# Nanobody swaps against an Erythrobacter VOC family protein

The target, a VOC family protein from Erythrobacter: METALEHRAFDVGFVTRDAEPMQRFYQDVLGLQHVATIPVGPDTLIKLAYGRSILKLYVPAAPPTPSADPERWASQAGIRYITVPVDDARATLERCRNAGAPIYSEIVELPADRRAAIVGDPDGNAIELFEDPASMARKTGETA

The starting nanobody, numbered sequentially along its chain: EVQLVESGGGLVQAGGSLRLSCVASGITLGPYTNAWYRQPPGNERDWVATIWGDGASYADSVKGRFTVSRDNAKNTLYLQMNSLEPEDTATYYCWDFGGWIWGQGTLVTVSS

This is the structural model for those sequences.
């Protein structure tokens, strides 16, 4: 029996100047699913699903300026990265590498046979690829 | 119009060097991630190198021989290729990861 907390998830929002590269990365490399494109006055909101979570791309009509030093994600306080749980962090990292993504951190082995890597998306946002075998024992096929 | 235009390919003897250039127009390379790919004759396009901010990564087959760099003032991406081998023969493509845009390619032929 699932608890109410098992159905809850955070959503995350990115502001981007160009939705297409971001959609290609999240959809084609990481396997998120497009579920909506919504006009918000002159702006656009794109929703990409990953399990129970929604990644939102907000595309203002007036293009935003790029983030400064996005690869130095740990040098400043605030929301600096998101985590994408994956079935196989090594395979997913290689897909990202082969798509030309920046590699902020190669695979790091963690206790309990977990592992993580950090890549950048097309806007340079830090994306942690996280593999947890305990979580994966219940489910397969969600990794891009 | 957004364009990436590669140049600097040609015929070179094994052990030689070439520097490839990729000039961008309609898009600015500086804040975003760029990469080089190559497509050997009759094969698929393979990743070679990526550059971002202060970092770079390289395919194992080119580490120590190739160096990717960027000149933001000239809006140009470079690939310095040293100690070339016949296996490096390919069409080399510039890739803008931030814009999801390919260049048209420049041919490198390495003779033995």
């Amino acid at each position: 029996m699932e608890t109410a907390l098992e159905h809850r998830a955070f959503d995350v929002g990115f502001v981007t100047r160009d939705a297409e590269p971001m959609q290609r990365f999240y959809q084609d490399v990481l396997g998120l699913q497009h579920v909506a494109t919504i006009p918000v006055g002159p702006d656009t909101l794109i929703k990409l699903a990953y399990g129970r979570s929604i990644l939102k791309l907000y595309v203002p009509a007036a293009p935003p300026t790029p983030s400064a030093d996005p690869e130095r994600w740990a040098s400043q306080a605030g929301i600096r990265y998101i985590t994408v749980p994956v079935d196989d962090a090594r395979a997913t990292l290689e897909r990202c590498r082969n798509a030309g993504a920046p590699i902020y951190s190669e695979i790091v082995e963690l206790p309990a046979d977990r592992r993580a890597a950090i890549v950048g998306d097309p806007d340079g946002n830090a994306i942690e690829l996280f593999e947890d075998p305990a979580s994966m024992a219940r489910k397969t096929g969600e990794t891009a | 119009e957004v364009q990436l235009v590669e140049s600097g390919g040609g015929l070179v003897q094994a052990g030689g060097s070439l520097r490839l250039s990729c000039v961008a127009s309609g898009i600015t390379l500086g804040p975003y991630t760029n990469a080089w790919y190559r497509q050997p004759p009759g094969n698929e396009r393979d990743w070679v190198a990526t550059i971002w901010g202060d970092g770079a990564s390289y395919a194992d087959s080119v580490k120590g021989r190739f160096t990717v760099s960027r000149d933001n003032a000239k809006n140009t991406l470079y690939l310095q290729m040293n100690s070339l081998e016949p296996e490096d023969t390919a069409t080399y493509y510039c890739w803008d990861f931030g814009g999801w845009i390919w260049g048209q390619g420049t041919l490198v032929t390495v003779s033995s």

All structures and binding outcomes here are computed predictions, not measurements.

## CDR2 and the neighboring loops

What does Trp52→Tyr + Asp54→Ile do in the binder's CDR2?

It is predicted to impair binding severely. In the parent sequence, the best design so far, Trp52 rests against the target's Glu71, Pro102, Ile103 and Tyr104, while Asp54 forms a salt bridge with the target's Arg72. The variant cannot be placed reliably, but a smaller ring and the loss of that charge pair are plausible costs.

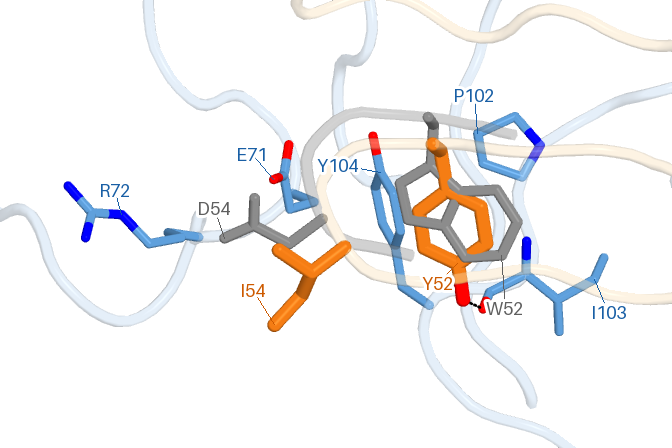
Trp52→Tyr + Asp54→Ile, with old side chains in gray, new ones in orange, and target Glu71, Arg72 and Pro102 to Tyr104 in blue. Dashes in these pictures mark polar contacts in a single prediction; the text goes by what most predictions agree on, which may be fewer bonds.

How does Tyr32→Asp + Thr50→Ser fare?

It ranks far worse. Tyr32 in CDR1 lies against the target's Arg17 and hydrogen-bonds to it, whereas Thr50 in CDR2 only grazes target Gly100 to Pro102. Aspartate could in principle pair with arginine, but no dependable complex emerges, and the missing ring may matter more.

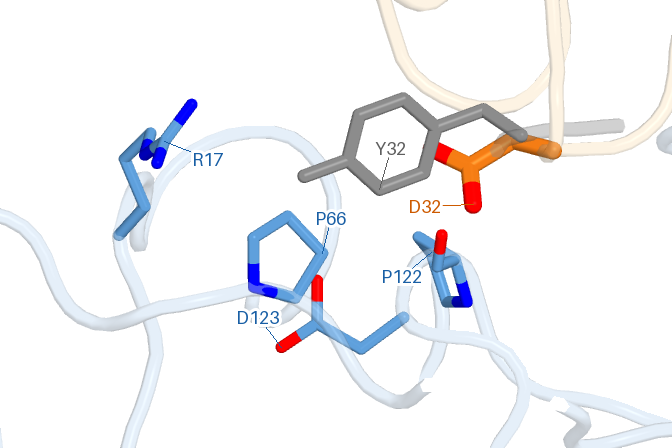
Tyr32→Asp beside target Arg17, Pro66, Pro122 and Asp123.

What follows from Pro31→Asp + Trp52→Arg + Asp54→Gly + Phe97→Tyr?

This variant is expected to be a much weaker binder, and its placement is uncertain. Pro31 has no stable contact to lose, but Phe97 in CDR3 nestles among the target's Phe25, Ala99 to Pro102, Asp121 and Pro122. A hydroxyl may suit that largely nonpolar site poorly, and the Trp52 ring is gone too, so no single swap can be blamed.

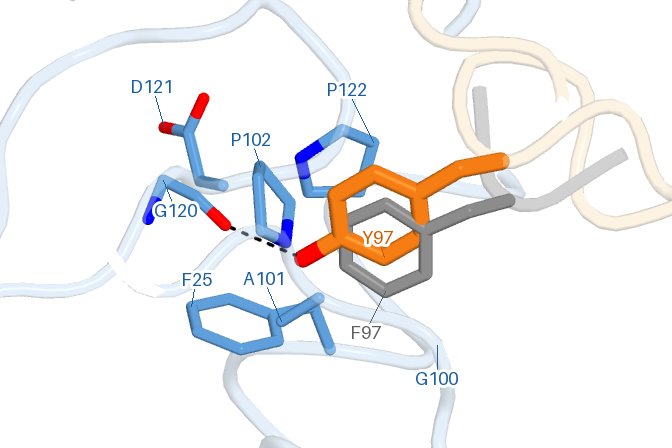
Phe97→Tyr among target Phe25, Gly100 to Pro102 and Gly120 to Pro122.

And Pro31→Met + Trp52→Asn + Gly98→Asp + Trp100→Leu?

The set is computed to be highly unfavorable. In the parent, Trp100 of CDR3 covers the target's Pro21, Arg24, Phe25 and Pro122, with Gly98 at the edge of that patch. There is no trustworthy model of the new contacts, though shrinking both tryptophans probably gives up much packing surface.

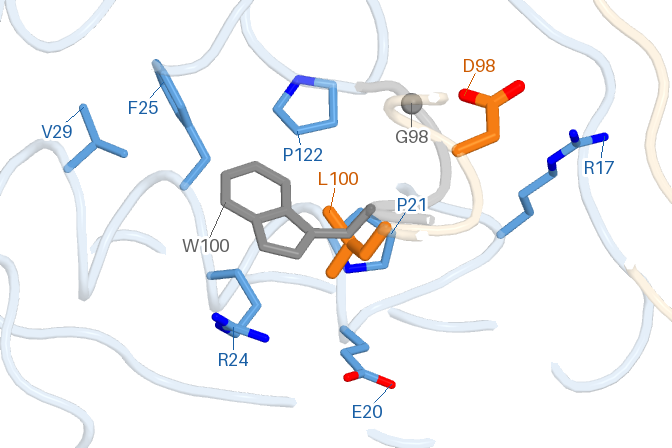
Trp100→Leu + Gly98→Asp laid onto the parent's pose, near target Pro21, Arg24, Phe25 and Pro122.

Where does Gly53→Phe + Ser57→Leu stand?

It is far inferior by the score. Both CDR2 residues originally make only glancing contact, Gly53 with target Glu71 and Ser57 with target Ile103. Large hydrophobic groups might disturb the loop or sit badly near the target's charges, but without a settled binding mode the cause stays open.

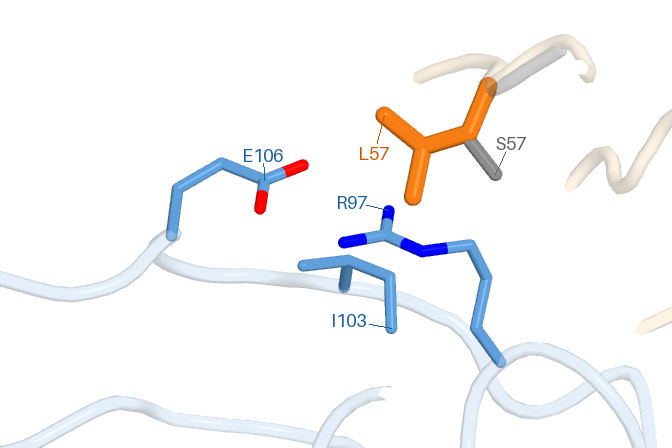
Ser57→Leu overlaid on the parent's pose, with target Arg97, Ile103 and Glu106.

What comes of Pro31→Leu + Ala35→Val + Trp52→Ser + Phe97→Pro?

This trial ranks far worse and yields no convincing complex. Ala35 merely brushes the target's Gly100, but Trp52 and Phe97 both press on the target's Pro102. Removing both rings is the likeliest problem, and proline may also distort CDR3.

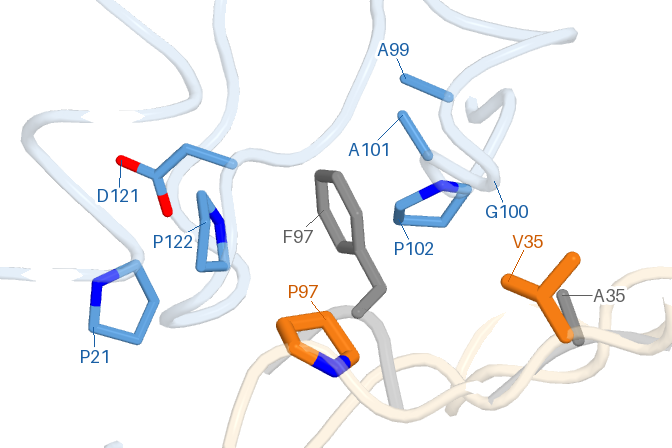
Phe97→Pro + Ala35→Val laid onto the parent's pose, near target Ala99 to Pro102, Asp121 and Pro122.

How about Pro31→Ser + Asp54→Gly?

The pair is predicted to improve binding, and both swaps enter the parent sequence. Ser31 meets the target's Pro66, where proline had no lasting partner. Gly54 keeps the backbone hydrogen bond to target Glu71 while shedding both the Arg72 salt bridge and a negative charge close to Glu71. Relief of that repulsion may outweigh the lost bridge, although neither swap is tested alone.

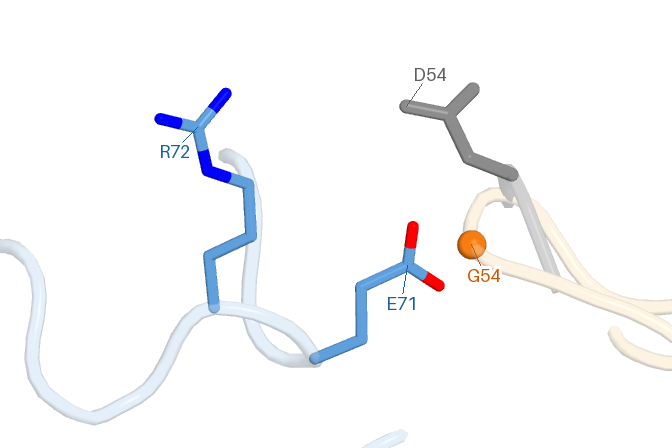
Asp54→Gly next to target Glu71 and Arg72.

## CDR3 and the edges of the interface

What is the effect of Gly53→Thr + Gly54→Val + Phe97→Leu + Gly99→Ala?

A much weaker binder is expected, with no reliable docking position. Leucine lacks the flat ring that Phe97 sets against the target's Phe25, Pro102 and Pro122. The other swaps replace glycines near target Glu71 and Pro21, and branched threonine and valine could restrict the shape of CDR2.

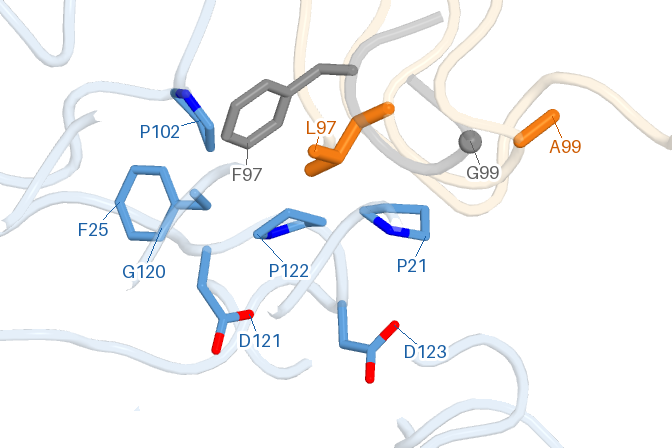
Phe97→Leu + Gly99→Ala overlaid on the parent's pose, with target Pro21, Phe25, Pro102 and Pro122.

How does Thr33→Ser + Gly99→Arg compare with the parent?

It ranks worse. Ser33 keeps threonine's contact with target Pro102 and adds a hydrogen bond to the backbone of Gly100, while Arg99 only skims target Glu20 and Arg24. The binder's Ser31 and Tyr32 pick up contacts with target Arg17, and Tyr32 also with Pro21. However, binder Tyr37 loses its hydrogen bond to the target's Ala99 backbone and Trp100 leaves Pro122, losses that may outweigh the gains.

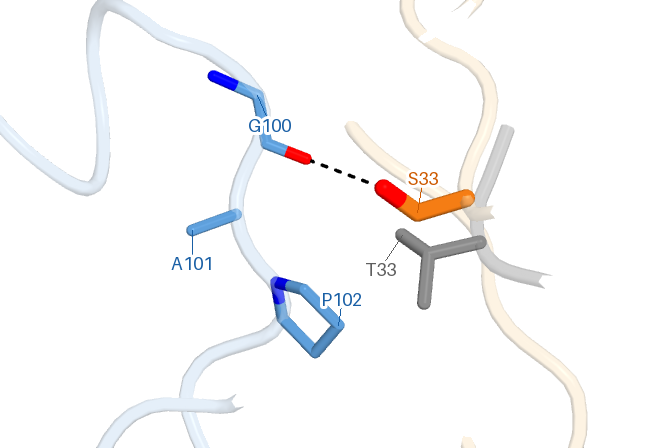
Thr33→Ser against target Gly100, Ala101 and Pro102.

What happens with Gly53→Ile + Gly99→Pro?

The change is computed to be strongly unfavorable, and the binder's position becomes uncertain. These glycines scarcely reach the target's Glu71 and Pro21, so lost contacts explain little. Isoleucine and proline allow fewer backbone shapes, which may strain the loops.

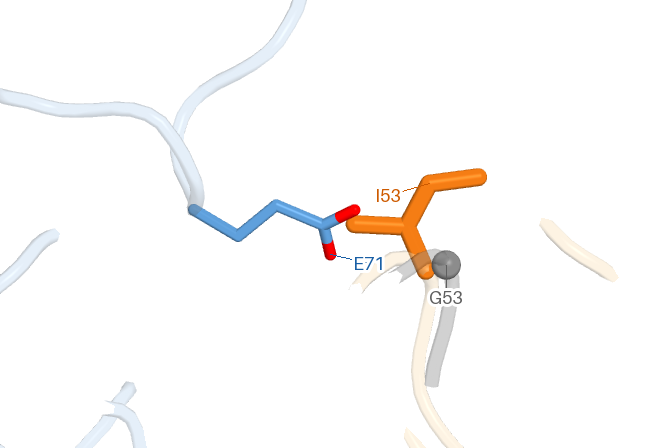
Gly53→Ile laid onto the parent's pose beside target Glu71.

What does Trp52→Leu + Gly54→Val bring?

It is predicted to impair binding greatly, leaving no credible arrangement of the complex. Leucine probably cannot span the target's Pro102, Ile103 and Tyr104 as tryptophan does. Valine also puts a nonpolar branch where Gly54 hydrogen-bonds through its backbone to target Glu71.

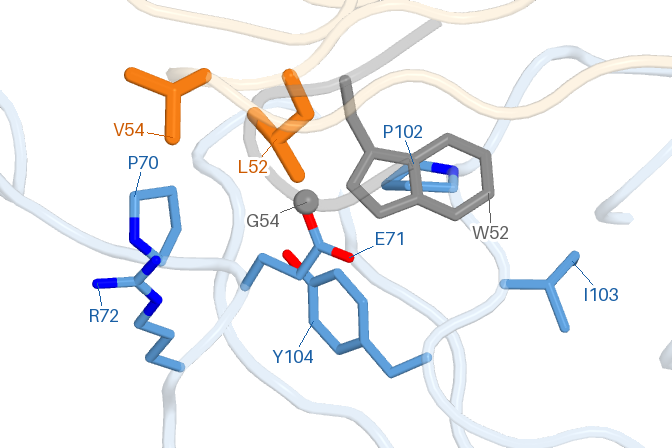
Trp52→Leu + Gly54→Val with target Pro70 to Arg72 and Pro102 to Tyr104.

How does CDR3 take Gly98→Trp + Gly99→Phe?

The variant is far inferior by the score. The glycines hardly touch the target, whereas Trp98 reaches its Arg17, Pro66 and Asp123, and Phe99 also meets Arg17. Yet binder Trp95 loses its hydrogen bond to the target's Ala99 backbone, Phe97 parts from Ala99, and Thr50 from Gly100. The new rings seem to gain contact at the rim by unseating the center.

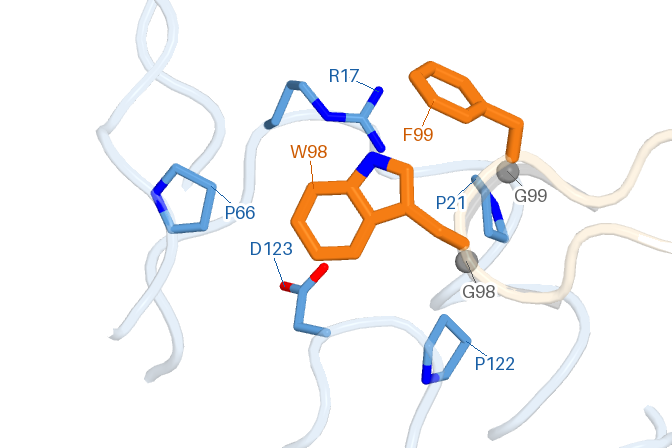
Gly98→Trp + Gly99→Phe near target Arg17, Pro21, Pro66, Pro122 and Asp123.

And what of Gly53→Arg + Gly98→Lys?

This design is expected to be a stronger binder and becomes the parent sequence. Where glycine made only slight contact, Arg53 forms a salt bridge with target Asp69 and a backbone hydrogen bond to Glu71, despite the nearby positive charge of Arg72. Lys98 lies along target Pro122 and pairs with Asp123, while Phe97 loses its contact with Ala99. Matching the target's acidic residues is a likely benefit, though the share of each swap is unknown.

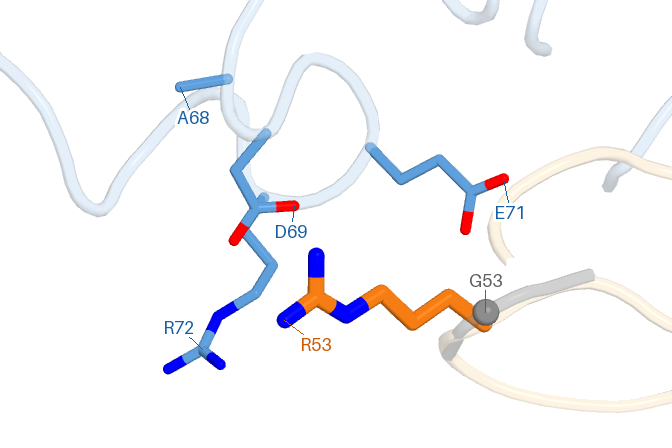
Gly53→Arg among target Ala68, Asp69, Glu71 and Arg72.

## CDR1 and its partner loops

What results from Tyr32→Arg + Thr33→Asp + Ala35→Thr + Phe97→Gln?

The combination ranks far worse, and its fit to the target is unresolved. Tyr32 and Ala35 make only light contact in this parent, but Thr33 and Phe97 both lean on the target's Pro102. An acid and an amide are probably poor partners for that nonpolar ring.

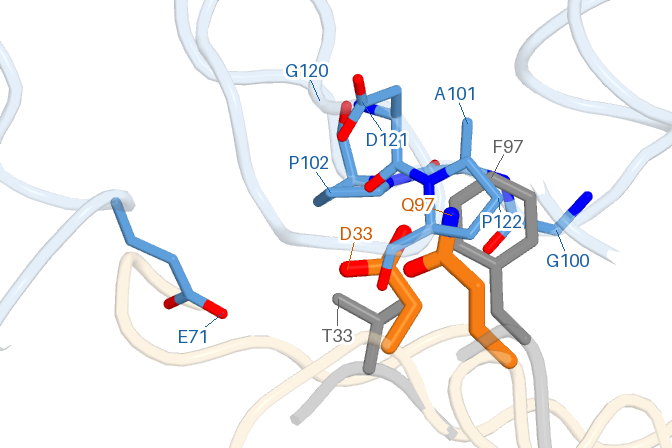
Phe97→Gln + Thr33→Asp overlaid on the parent's pose, with target Gly100 to Pro102 and Gly120 to Pro122.

How does Arg53→His + Trp100→Lys turn out?

It is computed to be very unfavorable, with no dependable pose. Histidine, shorter and mostly neutral, is unlikely to keep arginine's bridge to target Asp69. Lysine replaces a broad ring on the target's Pro21 and Phe25 with a positive charge that Arg24 could repel.

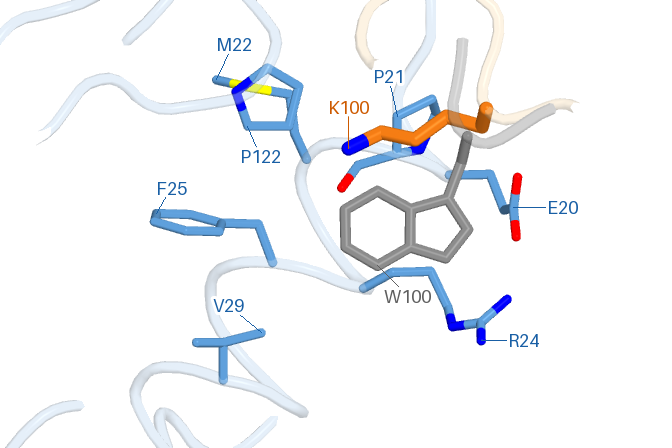
Trp100→Lys laid onto the parent's pose, near target Pro21, Arg24, Phe25 and Pro122.

Where does Ser31→Ala + Gly99→Ile land?

It is inferior by the score. Ser31 has no persistent contact in this parent, and neither does alanine. Ile99 only brushes the target's Asp18 and Pro21, while Lys98 gains packing against Asp123. These contacts do not explain the decline, though CDR3 may need the flexibility of Gly99.

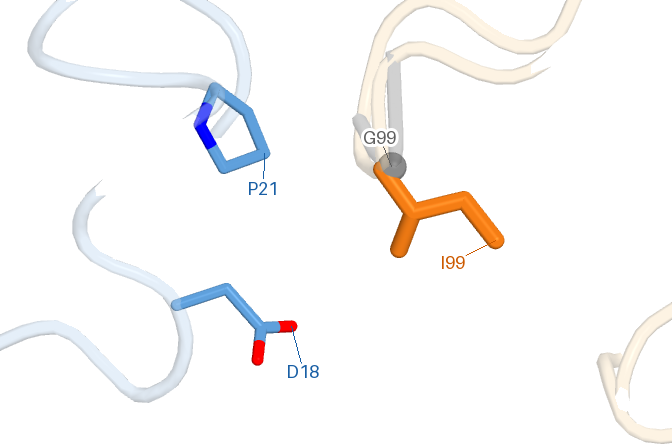
Gly99→Ile beside target Asp18 and Pro21.

What does Thr28→Asn + Thr33→Ser + Gly54→His + Ala56→Thr do?

It is predicted to improve binding, and the whole set is kept. In place of glycine's backbone bond to target Glu71, His54 lies against Asp69, Glu71 and Arg72 and hydrogen-bonds to Asp69 and Arg72. Its ability to both donate and accept hydrogen bonds may suit this mix of charges. Ser33 again bonds to the target's Gly100 backbone, while positions 28 and 56 have no regular contact before or after.

Nearby, Trp52 gains a hydrogen bond to target Glu71, Tyr32 meets Asp123, and Arg53 trades its salt bridge with Asp69 for packing. As in the earlier Ser33 trial, Tyr37 loses its bond to target Ala99 and Trp100 leaves Pro122. That trial ranks worse, which makes His54 the more plausible contributor here without proving it.

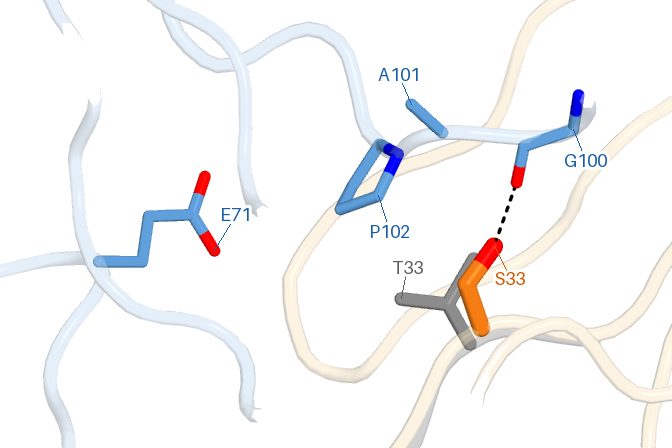
Thr33→Ser with target Glu71 and Gly100 to Pro102.

## The whole interface

Which design is best overall?

It carries Thr28→Asn + Pro31→Ser + Thr33→Ser + Gly53→Arg + Asp54→His + Ala56→Thr + Gly98→Lys relative to the start. It ranks far better than the starting nanobody, and its interface is modelled with confidence.

Its sequence: EVQLVESGGGLVQAGGSLRLSCVASGINLGSYSNAWYRQPPGNERDWVATIWRHGTSYADSVKGRFTVSRDNAKNTLYLQMNSLEPEDTATYYCWDFKGWIWGQGTLVTVSS

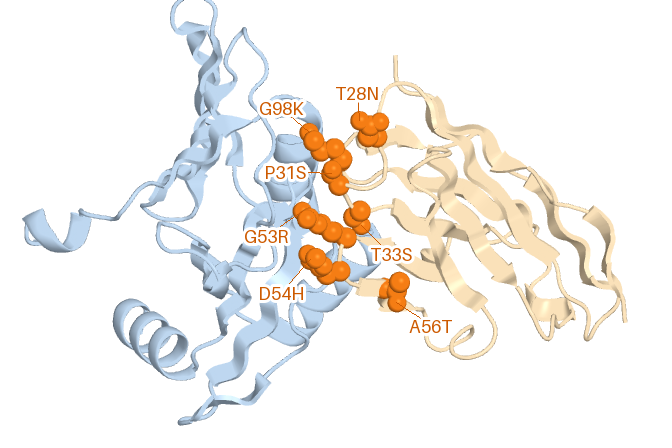
The final complex, with the target in pale blue, the binder in pale orange and side chains that differ from the start as orange spheres.

What does this target want from a binder?

The predictions favor an aromatic core: binder Trp52 on target Pro102 to Tyr104, Phe97 among Phe25, Pro102 and Pro122, and Trp100 on Pro21, Arg24 and Phe25. Every trial replacing one of these ranks far worse, though always alongside other swaps. The binder's Tyr37, Trp47 and Trp95, never varied, hold the target's Arg97 to Gly100 through packing and hydrogen bonds to its backbone.

Around that core, the predictions favor polar or positive side chains facing the target's acidic loops: Arg53 and His54 by Asp69, and Lys98 by Asp123. They argue against shrinking the core rings, placing bulky hydrophobic residues at binder positions 53, 54 or 98, and replacing Gly99, although that evidence also comes from combined swaps. New contacts at the rim appear useful only while the center stays largely in place.